# Shaping a nanobody against ribonuclease VapC

A glutamate on a loop of the target, ribonuclease VapC from Alphaproteobacteria, meets all three binding loops (CDRs) of the starting nanobody. Beside it lie helices bearing both hydrophobic and charged side chains.

Target sequence: MPICVIDTSAVFADLNEETGAEEARRWLRDAAISAVNLQEIVSKAVDKGVPAEGISELIAALRLDVRPLDHNLALTAGLMRDATKRVGLSHGDRACLALAKKLDLPAVTADRAWAEIAEAIGVEVVLIR

Starting binder: QVQLVESGGGVVQPGRSLRLSCAASGFTSSAVKMGWYRQAPGKQRELVASIQIFSGEINYADSVKGRFTISRDNSKNTMYLQMNSLKPEDTAVYYCAKVVYSRAGREEYWGQGTQVTVSS

Predicted complex (target, then binder):
Amino acid sequence: MPICVIDTSAVFADLNEETGAEEARRWLRDAAISAVNLQEIVSKAVDKGVPAEGISELIAALRLDVRPLDHNLALTAGLMRDATKRVGLSHGDRACLALAKKLDLPAVTADRAWAEIAEAIGVEVVLIR
Amino acid sequence: QVQLVESGGGVVQPGRSLRLSCAASGFTSSAVKMGWYRQAPGKQRELVASIQIFSGEINYADSVKGRFTISRDNSKNTMYLQMNSLKPEDTAVYYCAKVVYSRAGREEYWGQGTQVTVSS
């Protein structure tokens, strides 16, 4: 049972040893992630020249509880547009937040802008930095 | 079994160059960080140079900036340290290291070290 939903920025904070990496690593041990954010991570690894086998091993090693963006989650994420557009959240950001709302779990991120909209969308946001 | 093997160390005069190599075997090209560290007698091991694979960030110790260059060749699963304008204070055992995520989690792998001695 996951204890949080983690977004792409927090995963990369761990992988890149950015500020907040140790906290991100602790959350990663027991995290769900939207398949949209997984796709983003894989795409960035491709851009960095990581071979497909290496990407697969990395993703398996992270042991994330990957959740699909189904019909209801897609609607929930889309309906967050009005509350989140002024802070510039992406499709992936809203997919993460919608999953966190569905699971009633905190959303873990490195993006401070999420704290500004947390109350409006009814999701607890945890900043790793 | 995962192994890192350094080579290219030796004894050289000040001002000369050496190129260290780190060959890796027994794992894939899935490292998230690679680096060179060194340890002089009586001192703590210190970072010399590192590459963060996903950000592309390269870090150097202040003492080697402009003189040392870290690089890698993914086709050979090999990392290099080009050391130019060597000084006596560069004398140390040099270690390569990689950080890998595997089924066992986040793991650090270290080589056995190669001696670099810079003296007149």

Every structure and every effect on binding here comes from computational prediction, not measurement. Residues are numbered sequentially along each chain, not by an antibody scheme. All mutations are in the binder, and each design is compared with the current lead, initially the starting nanobody.

## CDR1 and CDR2

Binder Gln52 lies against target Asn16 and Glu17, hydrogen bonding to Glu17 and the Asn16 backbone. In which direction does Gln52Met shift affinity?

Prediction: Neither; affinity is likely unchanged, and the current lead stays. Methionine loses both hydrogen bonds but still rests on both residues, while binder Tyr101 gains contact with target Ala61. Packing may make up for the missing bonds.

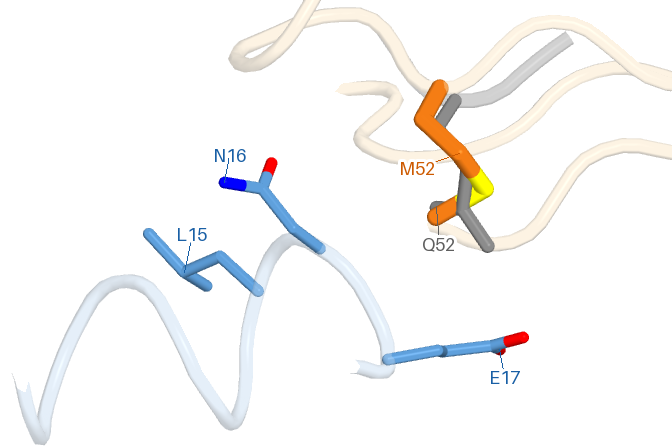
Gln52Met beside target Leu15, Asn16 and Glu17, with the old side chain gray, the new one orange and target residues blue. Only one of the repeated predictions is pictured each time, with dashes for its possible hydrogen bonds; the text follows the consensus of the predictions, so the two can differ.

Binder Lys33 forms a salt bridge with target Glu17. Where does Lys33His stand relative to the current lead?

Prediction: Behind it, so lysine stays. The complex cannot be modelled reliably, which leaves the cause uncertain. Histidine is shorter and mostly uncharged, and its rigid ring may fit poorly where a flexible chain lay.

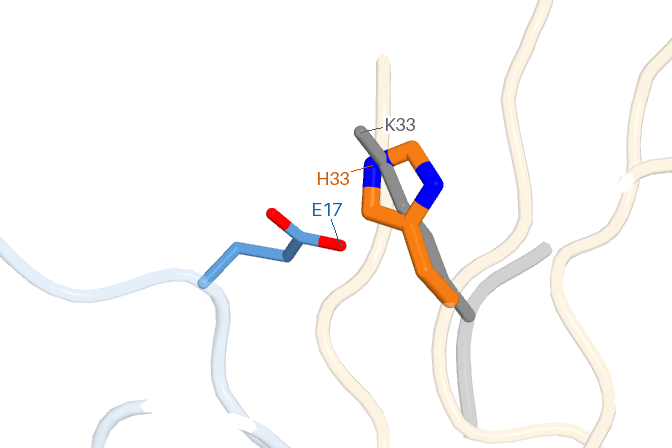
Lys33His next to target Glu17.

Binder Ser30 sits against target Gly54. With Ser30Thr, would the complex be more or less stable?

Prediction: About equally stable, and the mutation is not kept. Threonine touches target Val50 and Leu58 instead. Elsewhere, binder Arg106 bonds to the target's Asp14 backbone, and binder Arg103 nears the like charge of target Arg63. The extra methyl group seems to fit without net benefit.

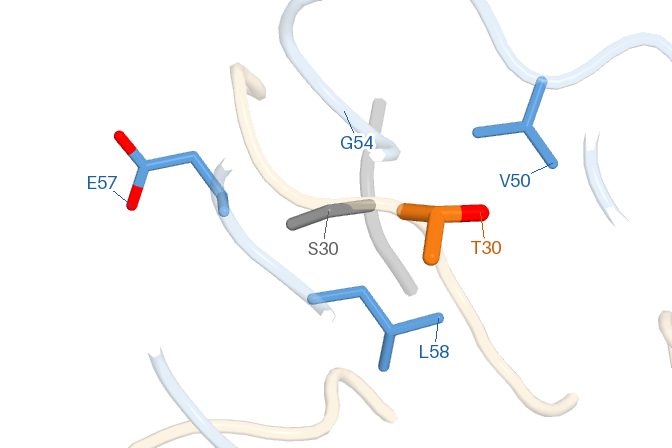
Ser30Thr among target Val50, Gly54, Glu57 and Leu58.

Binder Ser55 contacts target Asn16 through packing and a backbone hydrogen bond. Should Ser55Glu raise or lower binding?

Prediction: Lower it sharply, most likely, so serine remains. No dependable binding arrangement emerges. A longer, charged side chain may be hard to accommodate where the loop runs so close to the target.

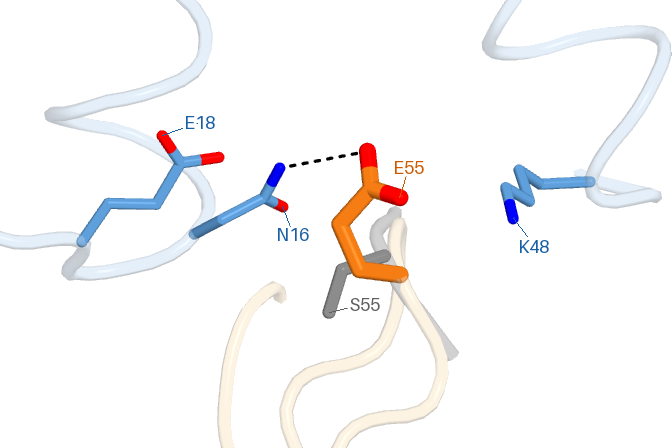
Ser55Glu with target Asn16, Glu18 and Lys48.

Binder Phe54 nestles among target Phe12, Leu15, Ala45 and Leu58, with a backbone hydrogen bond to target Lys48. Is Phe54Trp a stronger binder than the current lead?

Prediction: No, weaker, and it is set aside. Its placement on the target is uncertain. Tryptophan suits hydrophobic surroundings in general, but its double ring may be too bulky for this pocket.

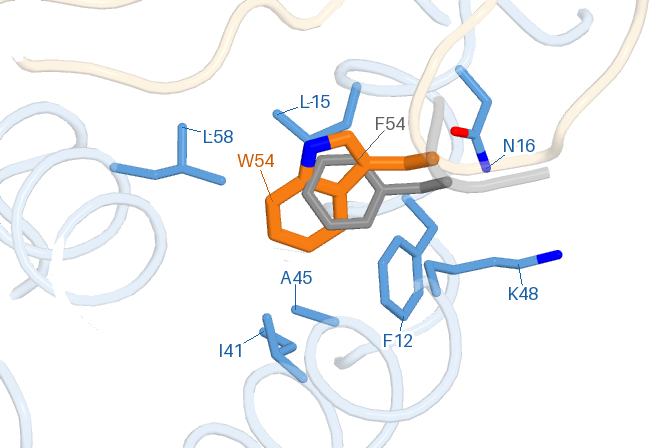
Phe54Trp amid target residues including Phe12, Leu15, Ala45 and Leu58.

Binder Ile53 only grazes target Lys48 and Val50. Is Ile53Pro going to bind worse?

Prediction: Yes, far worse, so isoleucine stays. There is no trustworthy model of the new contacts. Proline restricts the backbone and removes its amide hydrogen, so it could distort the loop that presents binder Phe54 and Ser55.

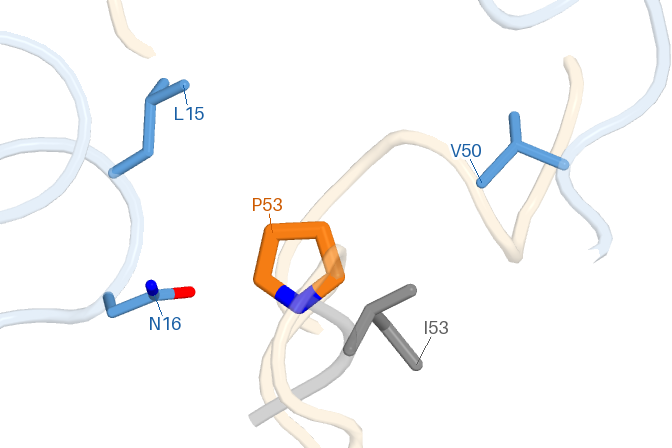
Ile53Pro near target Leu15, Asn16 and Val50.

## CDR3 and the target's charged residues

Binder Arg103 makes a backbone hydrogen bond to target Arg63. Which way does Arg103Gln move affinity?

Prediction: Probably neither way, and the current lead stands. Glutamine only brushes target Ala61 and Arg63, while binder Arg106 gains a bond to the target's Asp14 backbone. Removing a positive charge near Arg63 is apparently not enough to help.

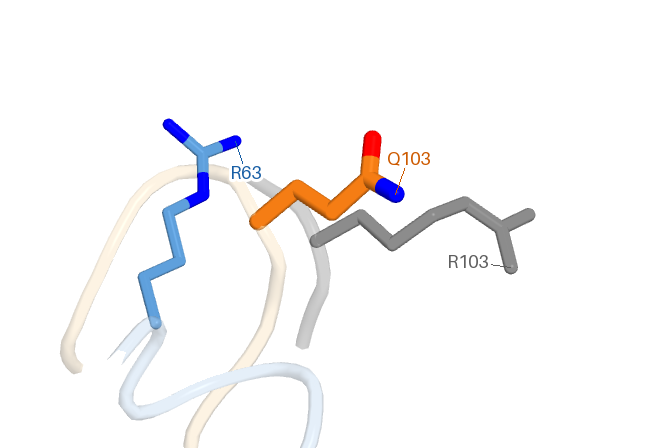
Arg103Gln beside target Arg63.

Binder Arg106 forms a salt bridge with target Glu17 but also lies near positively charged target Arg25. How does Arg106Gln compare with the current lead?

Prediction: Level with it, and not adopted. Glutamine lightly touches target Asp14, Leu15, Glu17 and Arg25. Binder Asn74 gains a bond to the target's Lys48 backbone, while binder Arg103 loses its bond to target Arg63. Giving up an attraction and a repulsion together may roughly cancel.

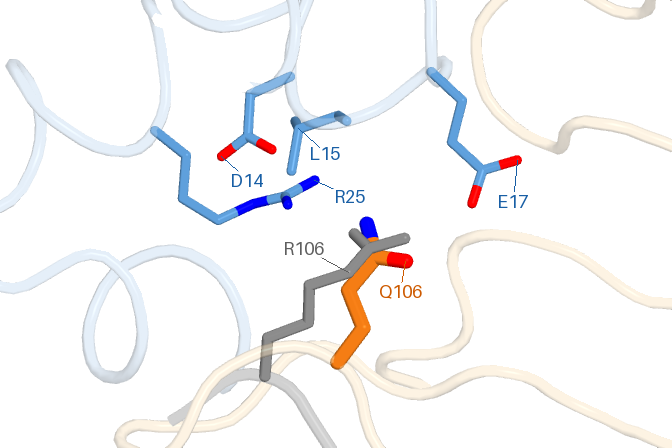
Arg106Gln facing target Asp14, Leu15, Glu17 and Arg25.

If Arg106Trp replaces that same arginine between target Glu17 and Arg25, does the complex become more or less stable?

Prediction: About equally stable, so arginine remains. Tryptophan lies against target Leu15, Glu17 and Arg25, and binder Arg103 again loses its backbone bond. The new packing may simply offset the lost polar contacts.

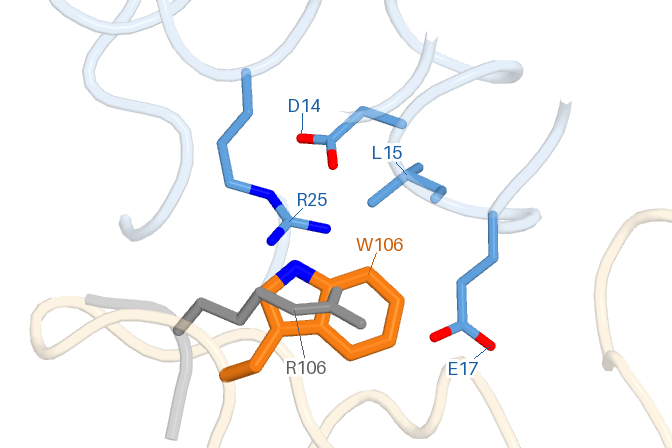
Arg106Trp facing target Asp14, Leu15, Glu17 and Arg25.

Binder Tyr101 hydrogen bonds to target Asp14 and rests on target Leu15, Leu58 and Leu62. Would Tyr101Arg be expected to raise or lower binding?

Prediction: Raise it, most likely, and this design becomes the current lead. Arginine keeps the leucine contacts and forms a salt bridge with Asp14, though it approaches target Arg25. Its long stem apparently substitutes for the ring while its charged tip suits the aspartate better.

Other contacts shift too. Binder Asn74 meets target Gly49, binder Arg106 bonds to the Asp14 backbone, and binder Arg103 loses its backbone bond to target Arg63.

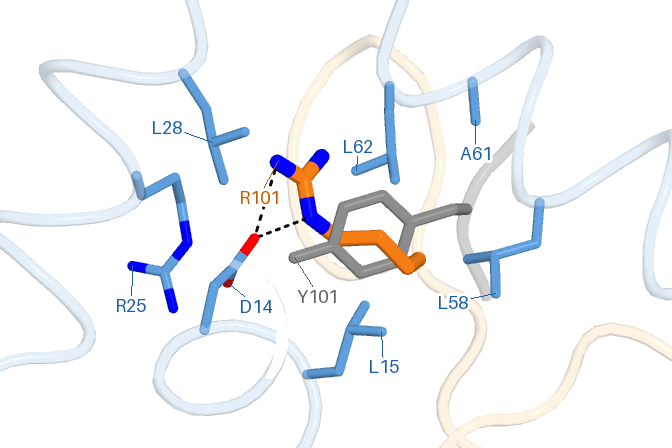
Tyr101Arg with target residues including Asp14, Leu15, Arg25, Leu58 and Leu62.

Binder Arg103 now presses against target Arg63, positive beside positive. Does adding Arg103Tyr make a stronger binder?

Prediction: Yes, stronger, and Tyr101Arg + Arg103Tyr becomes the current lead. Tyrosine contacts target Arg29 and Arg63, hydrogen bonds to the Arg29 backbone, and pairs its own backbone with that of target Ala61. Binder Arg101 settles against target Arg25, while binder Arg106 loses a bond to the target's Leu15 backbone.

Glutamine also removes the charge, without benefit in the starting nanobody. The gain therefore probably owes more to tyrosine's packing and hydrogen bonds than to neutrality alone.

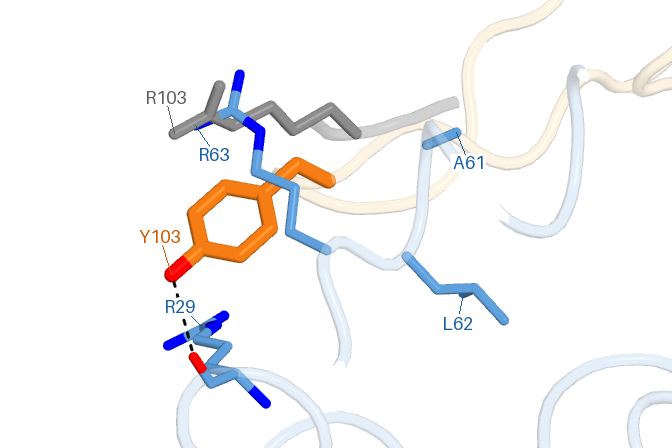
Arg103Tyr among target Arg29, Ala61, Leu62 and Arg63.

## Along CDR1

In the current lead, binder Ser29 skims target Glu53, Gly54 and Glu57. Will Ser29Leu bind worse?

Prediction: Yes, much worse, and it is dropped. The design cannot be placed on the target with confidence. A bulky hydrophobic side chain may crowd this acidic stretch of helix or disturb the shape of CDR1.

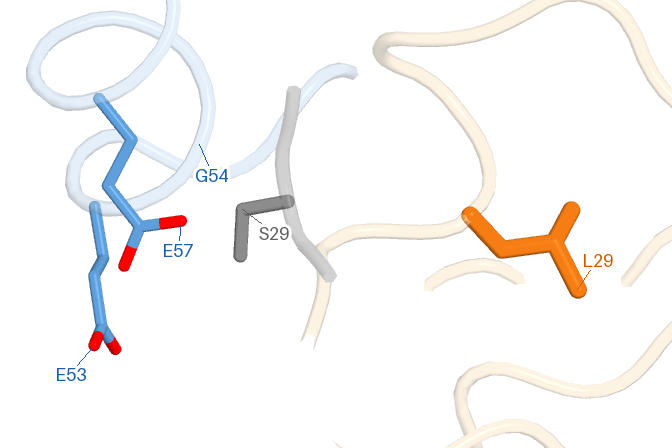
Ser29Leu laid onto the earlier design's pose, near target Glu53, Gly54 and Glu57.

Binder Val32 just reaches target Leu15. In which direction does Val32Leu shift affinity?

Prediction: Downward; affinity likely drops, so valine stays. Leucine makes fuller contact with Leu15, but binder Tyr103 loses its packing against target Arg29. The extra bulk may nudge CDR3 out of position, costing more than the local contact gains.

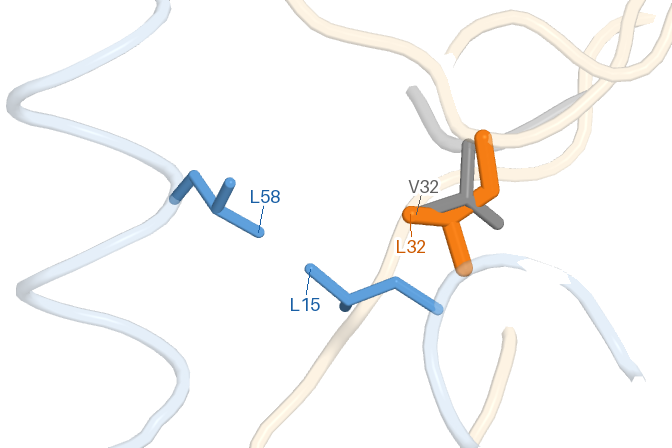
Val32Leu beside target Leu15 and Leu58.

Binder Lys33 still holds its salt bridge to target Glu17. Where does Lys33Ala stand against the current lead?

Prediction: Level with it, so lysine is retained. Alanine makes no consistent contact with the target, binder Gln52 loses its bond to Glu17, and binder Arg106 gains packing against target Arg25. The salt bridge seems dispensable here. Although histidine is tested in a different background, this suggests that its setback involves shape and not just lost charge.

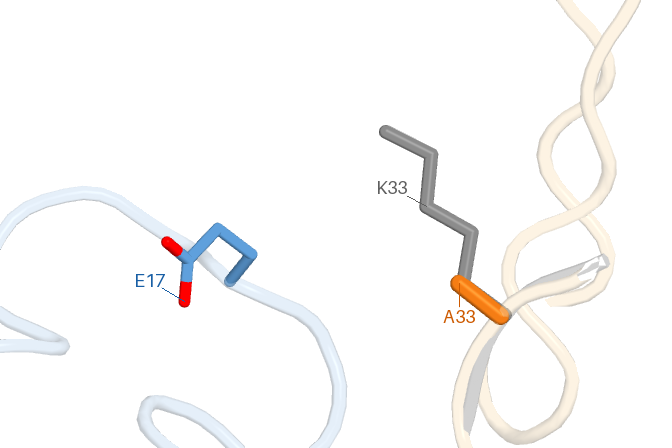
Lys33Ala next to target Glu17.

## CDR2 and the hydrophobic pocket

Binder Phe54 now touches target Phe12, Ala45, Val50 and Leu58. With Phe54Tyr, would the complex be more or less stable?

Prediction: More stable, and the mutation joins the current lead. Tyrosine keeps those contacts and adds target Leu15, while binder Asn74, in the framework, meets target Pro51. No hydrogen bond appears for the new hydroxyl, so the likely explanation is a snugger fit. The pocket may welcome a small enlargement but not one as large as tryptophan.

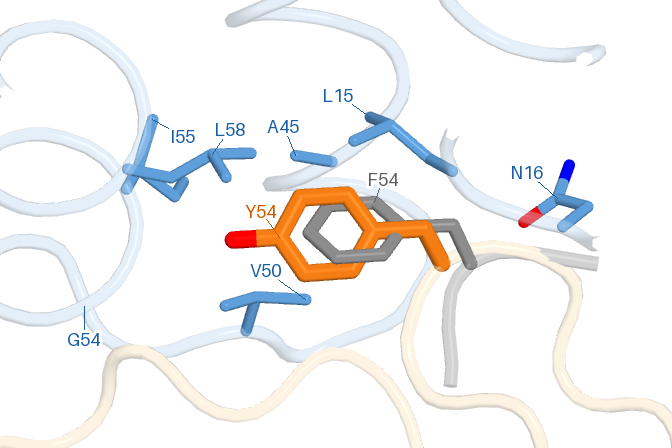
Phe54Tyr amid target residues including Leu15, Ala45, Val50 and Leu58.

## The whole interface

The best design is Phe54Tyr + Tyr101Arg + Arg103Tyr. It is predicted to bind far better than the starting nanobody, and its interface is modelled with confidence.

Final binder: QVQLVESGGGVVQPGRSLRLSCAASGFTSSAVKMGWYRQAPGKQRELVASIQIYSGEINYADSVKGRFTISRDNSKNTMYLQMNSLKPEDTAVYYCAKVVRSYAGREEYWGQGTQVTVSS

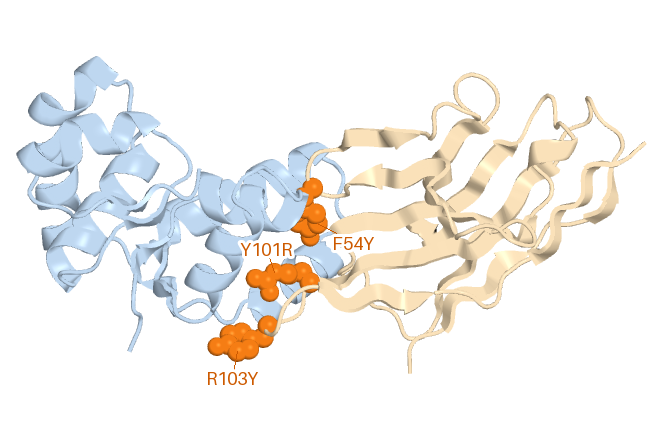
The final complex, with the target pale blue, the binder pale orange and the side chains of Phe54Tyr + Tyr101Arg + Arg103Tyr as orange spheres.

What does this target want from a binder?

The predictions favor an interface carried by binder positions 54, 101 and 103. Position 54 suits a single aromatic ring, preferably tyrosine, in the hydrophobic pocket. Position 101 suits a long, positive side chain that crosses the target's leucines to reach Asp14. Position 103 suits a tyrosine that lies against target Arg29 and Arg63 and hydrogen bonds to the nearby backbone.

Around target Glu17 there is more latitude. Binder positions 33, 52 and 106 can each give up a polar contact, one at a time, with little predicted change. Binder Thr28 bonds to target Glu57 in both the starting and final designs, but its importance is untested.

The predictions favor keeping binder Ser29, Val32, Ile53 and Ser55. They argue against leucine at 29 or 32, histidine at 33, proline at 53, tryptophan at 54 and glutamate at 55. A residue that makes little contact with the target is not necessarily free to change.